Fitting an antibody to the surface of CcdB

The antibody in this post covers a patch of loops, strands and short stretches of helix on the toxin CcdB from Burkholderiaceae. Segments from near the start, the middle and the later part of the toxin's chain meet here, mixing charged side chains with hydrophobic ones.

The target sequence is: MARFDLYDNPDDGTRRLAPYLLDVQSTHVGILPTRIVIPLRPTPDLGFSGKPSDLLPVFEINGEKHFLDTPAMSAVPLTALGRRVGSLADRRDAILAALDRIFGAY

The starting antibody Fv is: VH: QVQLVQSGAEVKKPGSSVKVSCKASGGTLSNSPVSWVRQAPGQGLEYLGYINVDWNAANYNEKFKGRVTITADKSTSTAYMELSSLRSEDTAVYYCAREEIGDDGDDYALDVWGQGTMVTVSS VL: DVVMTQSPLSLPVTLGQPASISCRSSQSSRNNYIDSTLNWFQQRPGQSPRRLIYKDSNRASGVPDRFSGSGSGTDFTLKISRVEAEDVGVYYCMQAIGSTFTFGQGTKLEIK

Predicted starting complex, target first:
Amino acid sequence: MARFDLYDNPDDGTRRLAPYLLDVQSTHVGILPTRIVIPLRPTPDLGFSGKPSDLLPVFEINGEKHFLDTPAMSAVPLTALGRRVGSLADRRDAILAALDRIFGAY
Amino acid sequence: QVQLVQSGAEVKKPGSSVKVSCKASGGTLSNSPVSWVRQAPGQGLEYLGYINVDWNAANYNEKFKGRVTITADKSTSTAYMELSSLRSEDTAVYYCAREEIGDDGDDYALDVWGQGTMVTVSS
Amino acid sequence: DVVMTQSPLSLPVTLGQPASISCRSSQSSRNNYIDSTLNWFQQRPGQSPRRLIYKDSNRASGVPDRFSGSGSGTDFTLKISRVEAEDVGVYYCMQAIGSTFTFGQGTKLEIK
Repeated sequence: MARFDLYDNPDDGTRRLAPYLLDVQSTHVGILPTRIVIPLRPTPDLGFSGKPSDLLPVFEINGEKHFLDTPAMSAVPLTALGRRVGSLADRRDAILAALDRIFGAY
Repeated sequence: QVQLVQSGAEVKKPGSSVKVSCKASGGTLSNSPVSWVRQAPGQGLEYLGYINVDWNAANYNEKFKGRVTITADKSTSTAYMELSSLRSEDTAVYYCAREEIGDDGDDYALDVWGQGTMVTVSS
Repeated sequence: DVVMTQSPLSLPVTLGQPASISCRSSQSSRNNYIDSTLNWFQQRPGQSPRRLIYKDSNRASGVPDRFSGSGSGTDFTLKISRVEAEDVGVYYCMQAIGSTFTFGQGTKLEIK
């Protein structure tokens, strides 16, 4: 389990709107019962033009474009994470920029 | 040393359903998906789907979607596969399989297999 | 959908000689973020499948070192450096892309 690991969303009720969950929790934090995740949503669900791309970066995952819905981050119990299916570690700079936008980094 | 023990052989008529069980012994089903694979006589392996036991949420091979139902009972460490509207071409050995617990982030390689359950569909 | 094609489908081999089985994955699109691994399984007559190779080239526990896996992208190979009588059976490749598993057709290895 590493920062920027990509998980299938196991919840049938939300899977269509958020196929993947992105782990954004720092590896330097000790073992906790939860992980901080951000949903990745298909780009048609973005619902508008002109949203800042640095807050809602777009990634092509499994042939389809998804946006990182950074404001919708949440804590998920470790036992409730779906299957790990990959990683966005190669895009860490875009993800960190989105976190900086939402938390007001200088 | 996890072992997967499956239910016994079944003979079914066309149009009926079958439910095969897969029980873990010497370990748990938690934290690792349980997959189902079948093999018709003289044929190759065919993936049916898997279940995440902790969410009780299954994912299916599109070919079988609508006829296969995969479930689990976390309290008994048992996974189930039910196939409905049986046809003669569903005659096969059905296997459950999973990744061993505690690996280093292994990639779902199906390293532990059950003994197989023969399902025969005949009129 | 991914299609895995094995070659040959039947492989008669003389005891002590090398054997080679190839597996090719169909490609639909590049996917830089989803894990893709190639696995090899052995099925001896009357037995459940047994994992030989995982993550392209790693031997599973208890697998003899005469078995080796190689390849990348769409083309993969299982090699047996010296075939022994116990190696008789059917060999399957399987590609795992995320949560989706696809088996090849199988290669039946026989002793001449």

Antibody residues carry the label HC or LC, for heavy or light chain, and unlabelled residues belong to CcdB. Numbering is sequential along each chain. Each mutant is compared with the parent, the best design so far. All structures and binding changes come from computed predictions of the interface, and none is measured.

The first mutant is LC G98K + LC F101D. LC Gly98 grazes the target's Val85, and LC Phe101 rests against Arg83. The pair is predicted to be harmful and is dropped. The mutant cannot be placed reliably on CcdB, so its contacts are unknown. Crowding by the lysine or loss of the aromatic ring could be responsible.

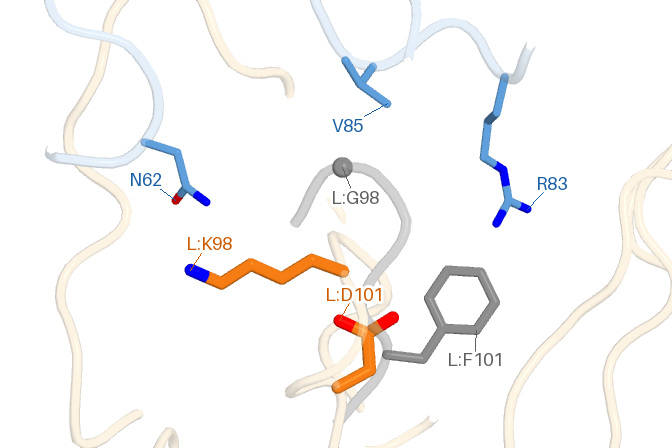
LC G98K + LC F101D is laid onto the parent's pose, with old side chains in gray, new ones in orange and target residues Asn62, Arg83 and Val85 in blue. Each close-up shows one of several predicted models, with close polar atoms joined by dashes; the text follows the consensus of the predictions, so the two can differ.

In HC N52Y + LC N31L, two asparagines change. HC Asn52, in CDR-H2, only brushes Leu81 and Gly82, while LC Asn31 hydrogen-bonds to Asn62. This mutant ranks higher and becomes the parent. The tyrosine lies against Asp8, Pro10, Gly82 and Arg83, with hydrogen bonds to Asp8 and the Arg83 backbone, while the leucine finds no lasting partner. A ring bridging two target segments is a plausible benefit, though this pair does not separate the edits.

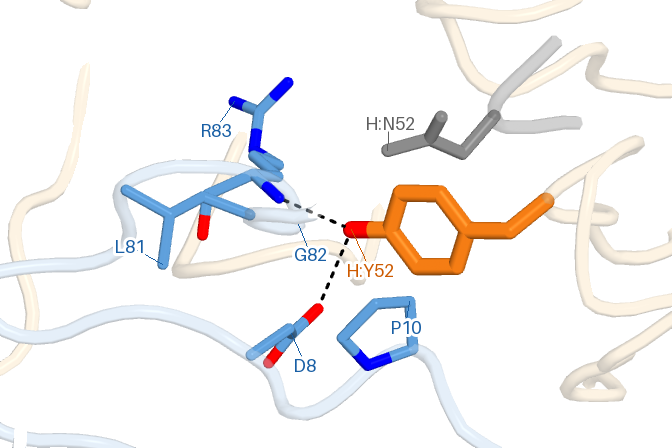
HC N52Y is shown with target residues Asp8, Pro10, Leu81, Gly82 and Arg83.

HC D104Y replaces a CDR-H3 aspartate that just reaches Met1. The edit is predicted to be harmless but no help, and the parent stays. The tyrosine settles against Met1, and HC Ala57 gains contact with Arg15. A chain terminus may be too mobile to reward extra packing.

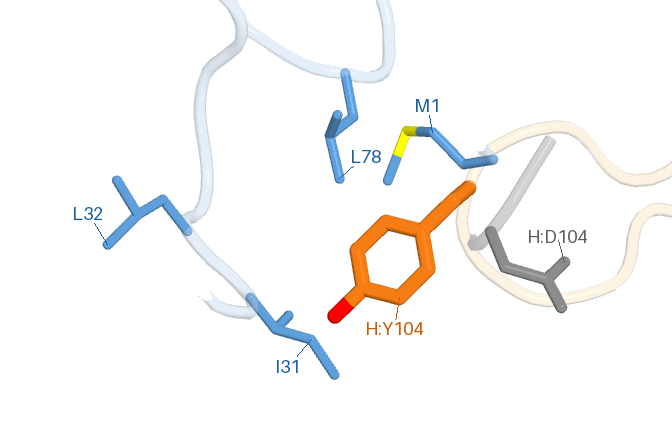
HC D104Y is shown with target residues Met1, Ile31, Leu32 and Leu78, with the parent laid onto the new pose.

HC Y52N + LC D35E removes the bridging tyrosine and lengthens LC Asp35, which forms a salt bridge with Arg84, pairs backbones with Val85 and touches Val85 and Gly86. The mutant underperforms in silico and is set aside. The glutamate keeps all of this except the Val85 packing. The asparagine touches Pro10 and bonds to the Leu81 backbone, but loses Asp8, Gly82 and Arg83. New contacts from HC Asp54 to Thr79 and HC Trp55 to the Ala80 backbone apparently fail to compensate.

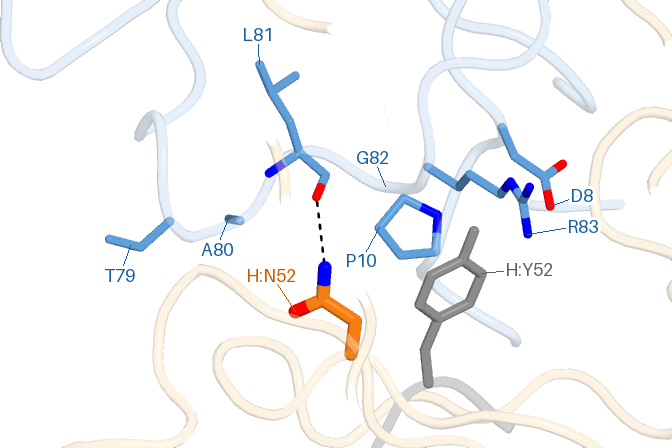
HC Y52N appears among target residues Asp8, Pro10 and Thr79 through Arg83.

HC Y52H puts a smaller ring where the tyrosine spans Asp8 and Arg83. It ranks lower, so the tyrosine stays. Histidine touches Pro10 and Gly82 and, like asparagine, bonds to the Leu81 backbone without engaging Asp8 or Arg83. This single edit suggests that the site needs tyrosine's reach and hydroxyl as well as a ring.

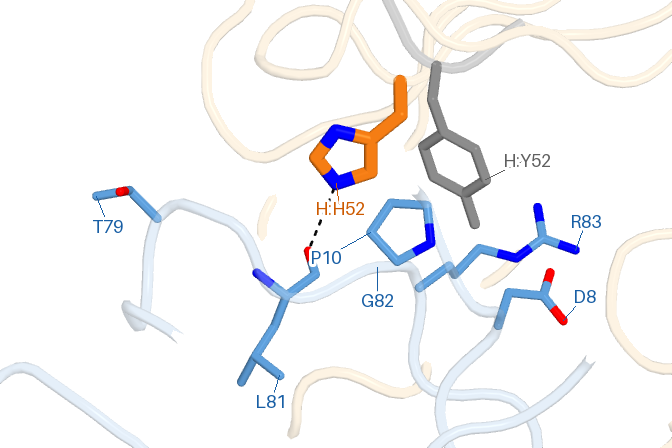
HC Y52H is shown with target residues Asp8, Pro10, Thr79, Leu81, Gly82 and Arg83.

LC D35E + LC S99T lengthens the acid facing Arg84 and replaces a serine that hydrogen-bonds to Asp8. The combination outperforms the parent in silico, and both edits are kept. The glutamate preserves the salt bridge and the backbone bond to Val85, while the threonine trades the hydrogen bond for packing against Asp8 and Arg83. Its extra methyl group may fill a gap, or the longer acid may meet Arg84 more comfortably.

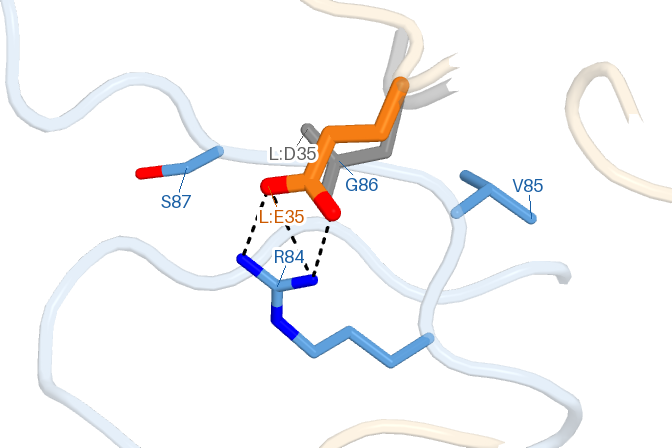
LC D35E sits beside target residues Arg84, Val85, Gly86 and Ser87.

HC N56G removes a CDR-H2 side chain with no consistent hold on the target. The edit is predicted to be helpful and joins the parent. The glycine only skims Pro10 and Asp12, but its neighbours gain backbone-to-backbone hydrogen bonds: HC Trp55 with Asp12, and HC Ala57 with Pro10, which it also packs against. Glycine's flexibility probably lets the loop lie closer along the target's main chain.

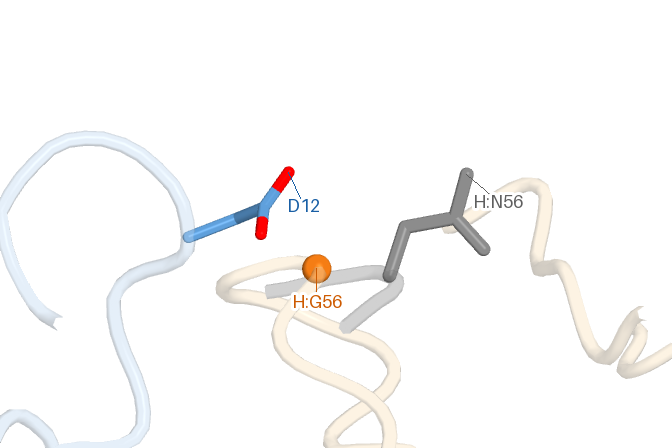
HC N56G is shown with target residue Asp12.

LC L31N restores the original asparagine in place of a leucine that has no stable contact. The mutant ranks about level with the parent, which keeps its leucine. The asparagine only brushes Asn62 and Gly63, suggesting that this position matters little and that the earlier paired gain comes mainly from HC Tyr52.

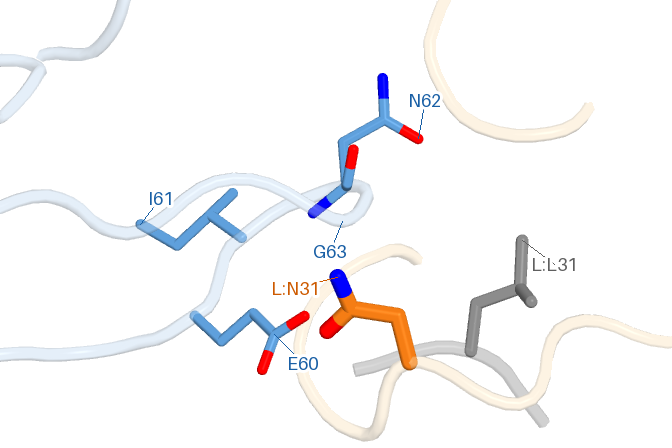
LC L31N appears near target residues Glu60, Ile61, Asn62 and Gly63.

HC P33F changes a CDR-H1 proline that lightly touches Arg83. It ranks far lower and is discarded. The phenylalanine packs against Gly82 and Arg83, but HC Tyr50 and HC Tyr52 both lose their hydrogen bonds to Asp8, and HC Tyr52 loses its packing there too. The bulky ring seems to make its own contacts by displacing more useful ones.

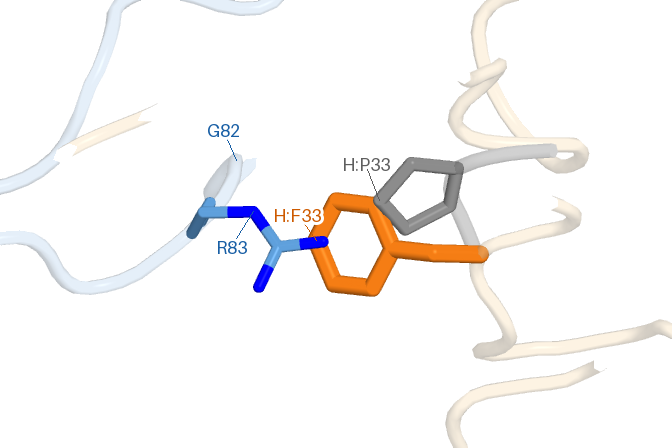
HC P33F is shown with target residues Gly82 and Arg83.

HC W55F + HC A57S alters both neighbours of HC Gly56. The tryptophan covers Pro10, Asp11 and Ala80 and bonds to the backbones of Asp12 and Thr79. The alanine pairs backbones with Pro10 and touches Pro10, Asp12 and Arg15. Together the edits are predicted to be harmful, and neither is kept. Phenylalanine retains the packing but loses both hydrogen bonds, one probably because it lacks the indole NH. Serine bonds to Arg15 and the Pro10 backbone but packs only against Asp12. Either change could carry the cost.

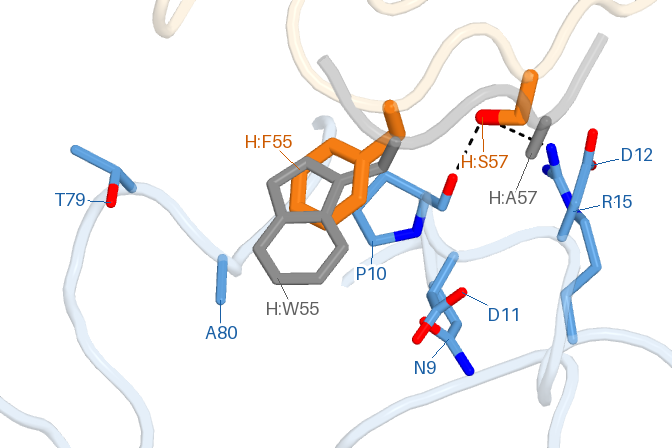
HC W55F + HC A57S is shown with target residues Asn9 through Asp12, Arg15, Thr79 and Ala80.

HC A57S + LC F101L replaces the same alanine beside Pro10, along with the ring that rests on Arg83. This mutant ranks lower, leaving the parent unchanged. Here the serine keeps the alanine's contacts and adds a bond to Arg15, while the leucine hardly reaches Arg83. HC Asp107 gains a salt bridge to Arg83 and a bond to the Arg84 backbone. Losing a flat surface against the arginine may outweigh these gains, although the serine, present in both lower-ranked pairs, cannot be cleared.

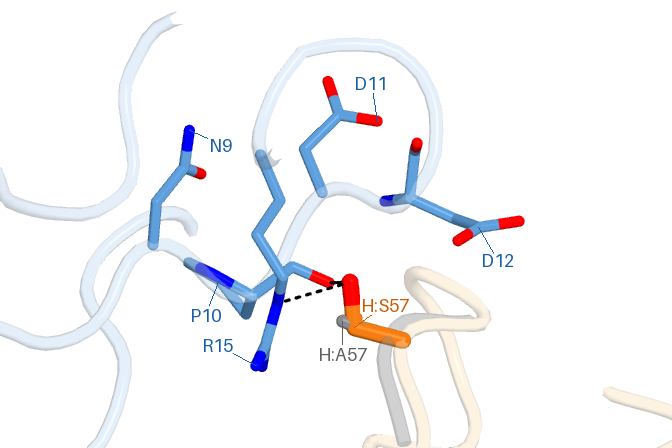
HC A57S appears with target residues Asn9 through Asp12 and Arg15.

HC Y50G + HC A57G + LC L31N removes a tyrosine bonded to Asp8, trims the alanine touching Pro10, Asp12 and Arg15, and swaps out the idle leucine. It outperforms the parent in silico, and all three edits carry forward. HC Gly50 has no lasting contact, HC Gly57 keeps the backbone bond to Pro10, and LC Asn31 skims Glu60 through Gly63. Elsewhere, the HC Ala58 backbone bonds to Arg15 and HC Asp107 forms a salt bridge with Arg83. The glycines may give the loops room to settle. However, each new bond also appears in a lower-ranked mutant, so the contacts do not fully explain the gain.

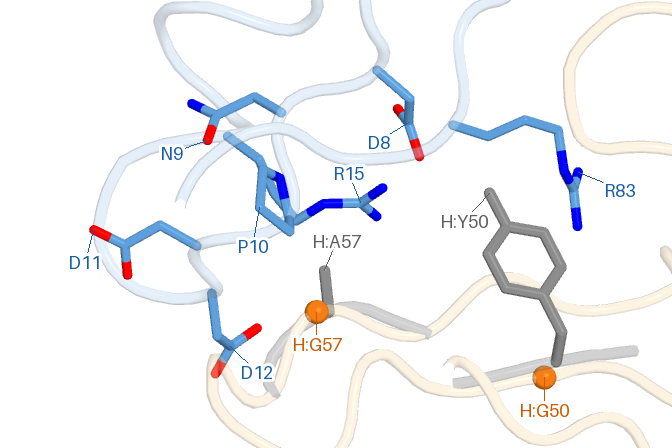
HC A57G + HC Y50G is shown with target residues Asp8 through Asp12, Arg15 and Arg83.

HC Y52N + LC E35D returns two positions to their starting residues. The tyrosine links Asp8 to the Arg83 backbone, and the glutamate holds Arg84, Val85 and Gly86. The mutant underperforms by a wide margin in silico and is dropped. No reliable binding position emerges, so there are no new contacts to read. The result fits the other losses of HC Tyr52, though the shorter acid may contribute.

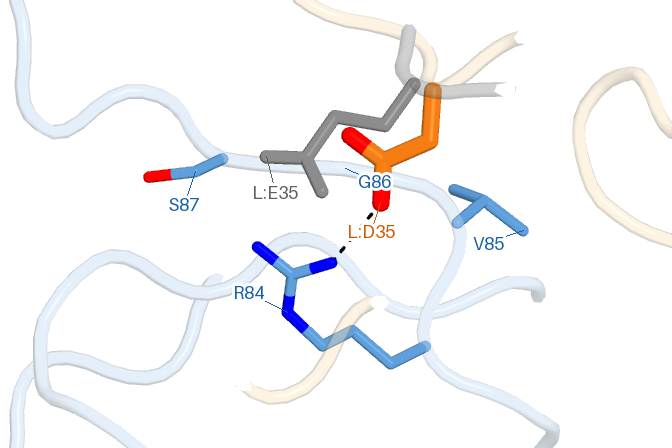
LC E35D is shown with target residues Arg84, Val85, Gly86 and Ser87.

HC E99L replaces a CDR-H3 glutamate that forms a salt bridge with Arg83. The edit is predicted to be harmless, without any gain, and is not adopted. The leucine makes no stable contact. The bridge may be dispensable because HC Asp107 also offers Arg83 a negative charge.

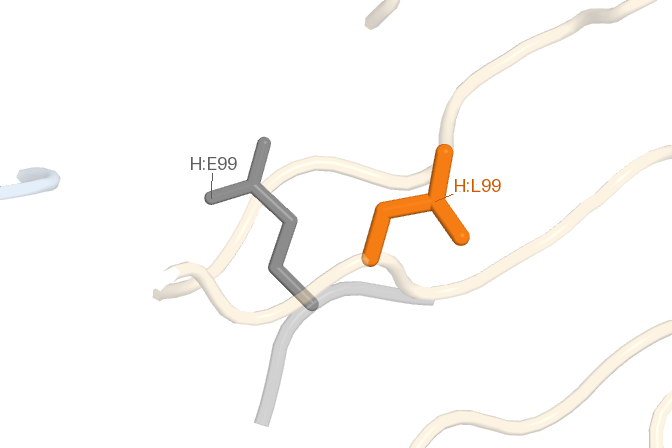
HC E99L is shown with the parent laid onto the new pose and no target residue close enough to draw.

LC N31K introduces a positive charge where asparagine grazes Glu60 through Gly63. It ranks about the same, and the parent stands. Despite the nearby Glu60, the lysine finds no steady partner, as might be expected at the rim of an interface.

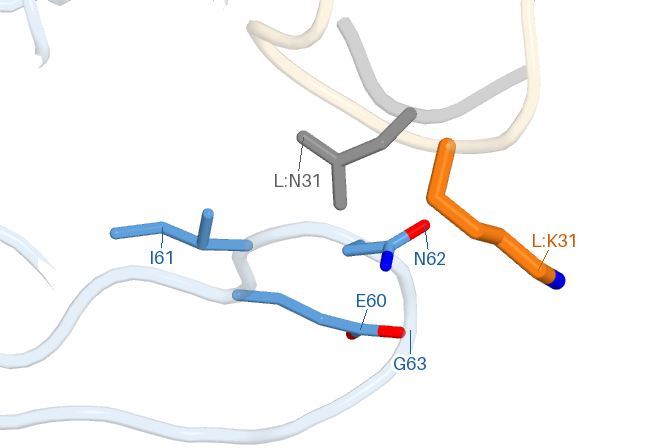
LC N31K appears near target residues Glu60, Ile61, Asn62 and Gly63.

The best design carries HC Y50G + HC N52Y + HC N56G + HC A57G + LC D35E + LC S99T. It ranks far higher than the starting antibody, and its interface is predicted with confidence.

Its sequence is: VH: QVQLVQSGAEVKKPGSSVKVSCKASGGTLSNSPVSWVRQAPGQGLEYLGGIYVDWGGANYNEKFKGRVTITADKSTSTAYMELSSLRSEDTAVYYCAREEIGDDGDDYALDVWGQGTMVTVSS VL: DVVMTQSPLSLPVTLGQPASISCRSSQSSRNNYIESTLNWFQQRPGQSPRRLIYKDSNRASGVPDRFSGSGSGTDFTLKISRVEAEDVGVYYCMQAIGTTFTFGQGTKLEIK

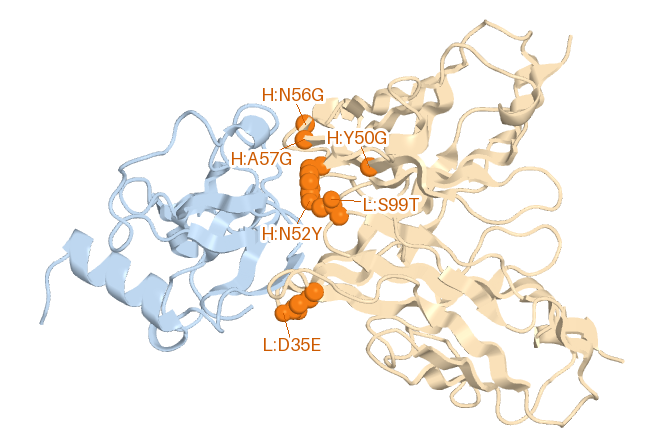
The whole final complex shows the target in pale blue and the antibody in pale orange, with side chains that differ from the start as orange spheres.

Against this face of CcdB, the predictions favor a tyrosine at HC 52, long enough to join Asp8 to the Arg83 backbone. They also favor a CDR-H2 loop that pairs backbones with Pro10 and Asp12, with tryptophan at HC 55 and glycine at HC 56. Glycines at HC 50 and HC 57 are supported only as part of a combination.

The target's arginines are best met, in these models, by rings and acids: LC Phe101 and HC Asp107 at Arg83, and LC Glu35 at Arg84. LC Thr99 packs against Asp8. LC Tyr33 lies against Glu60, Leu88 and Arg91, and LC Ile34 against Ile61, Asn62 and Val85, although no edit tests either. LC 31, HC 99 and HC 104 tolerate the substitutions tried. The predictions argue against shorter side chains at HC 52 and a bulky ring at HC 33, and, less directly, against giving up HC Trp55 or LC Phe101.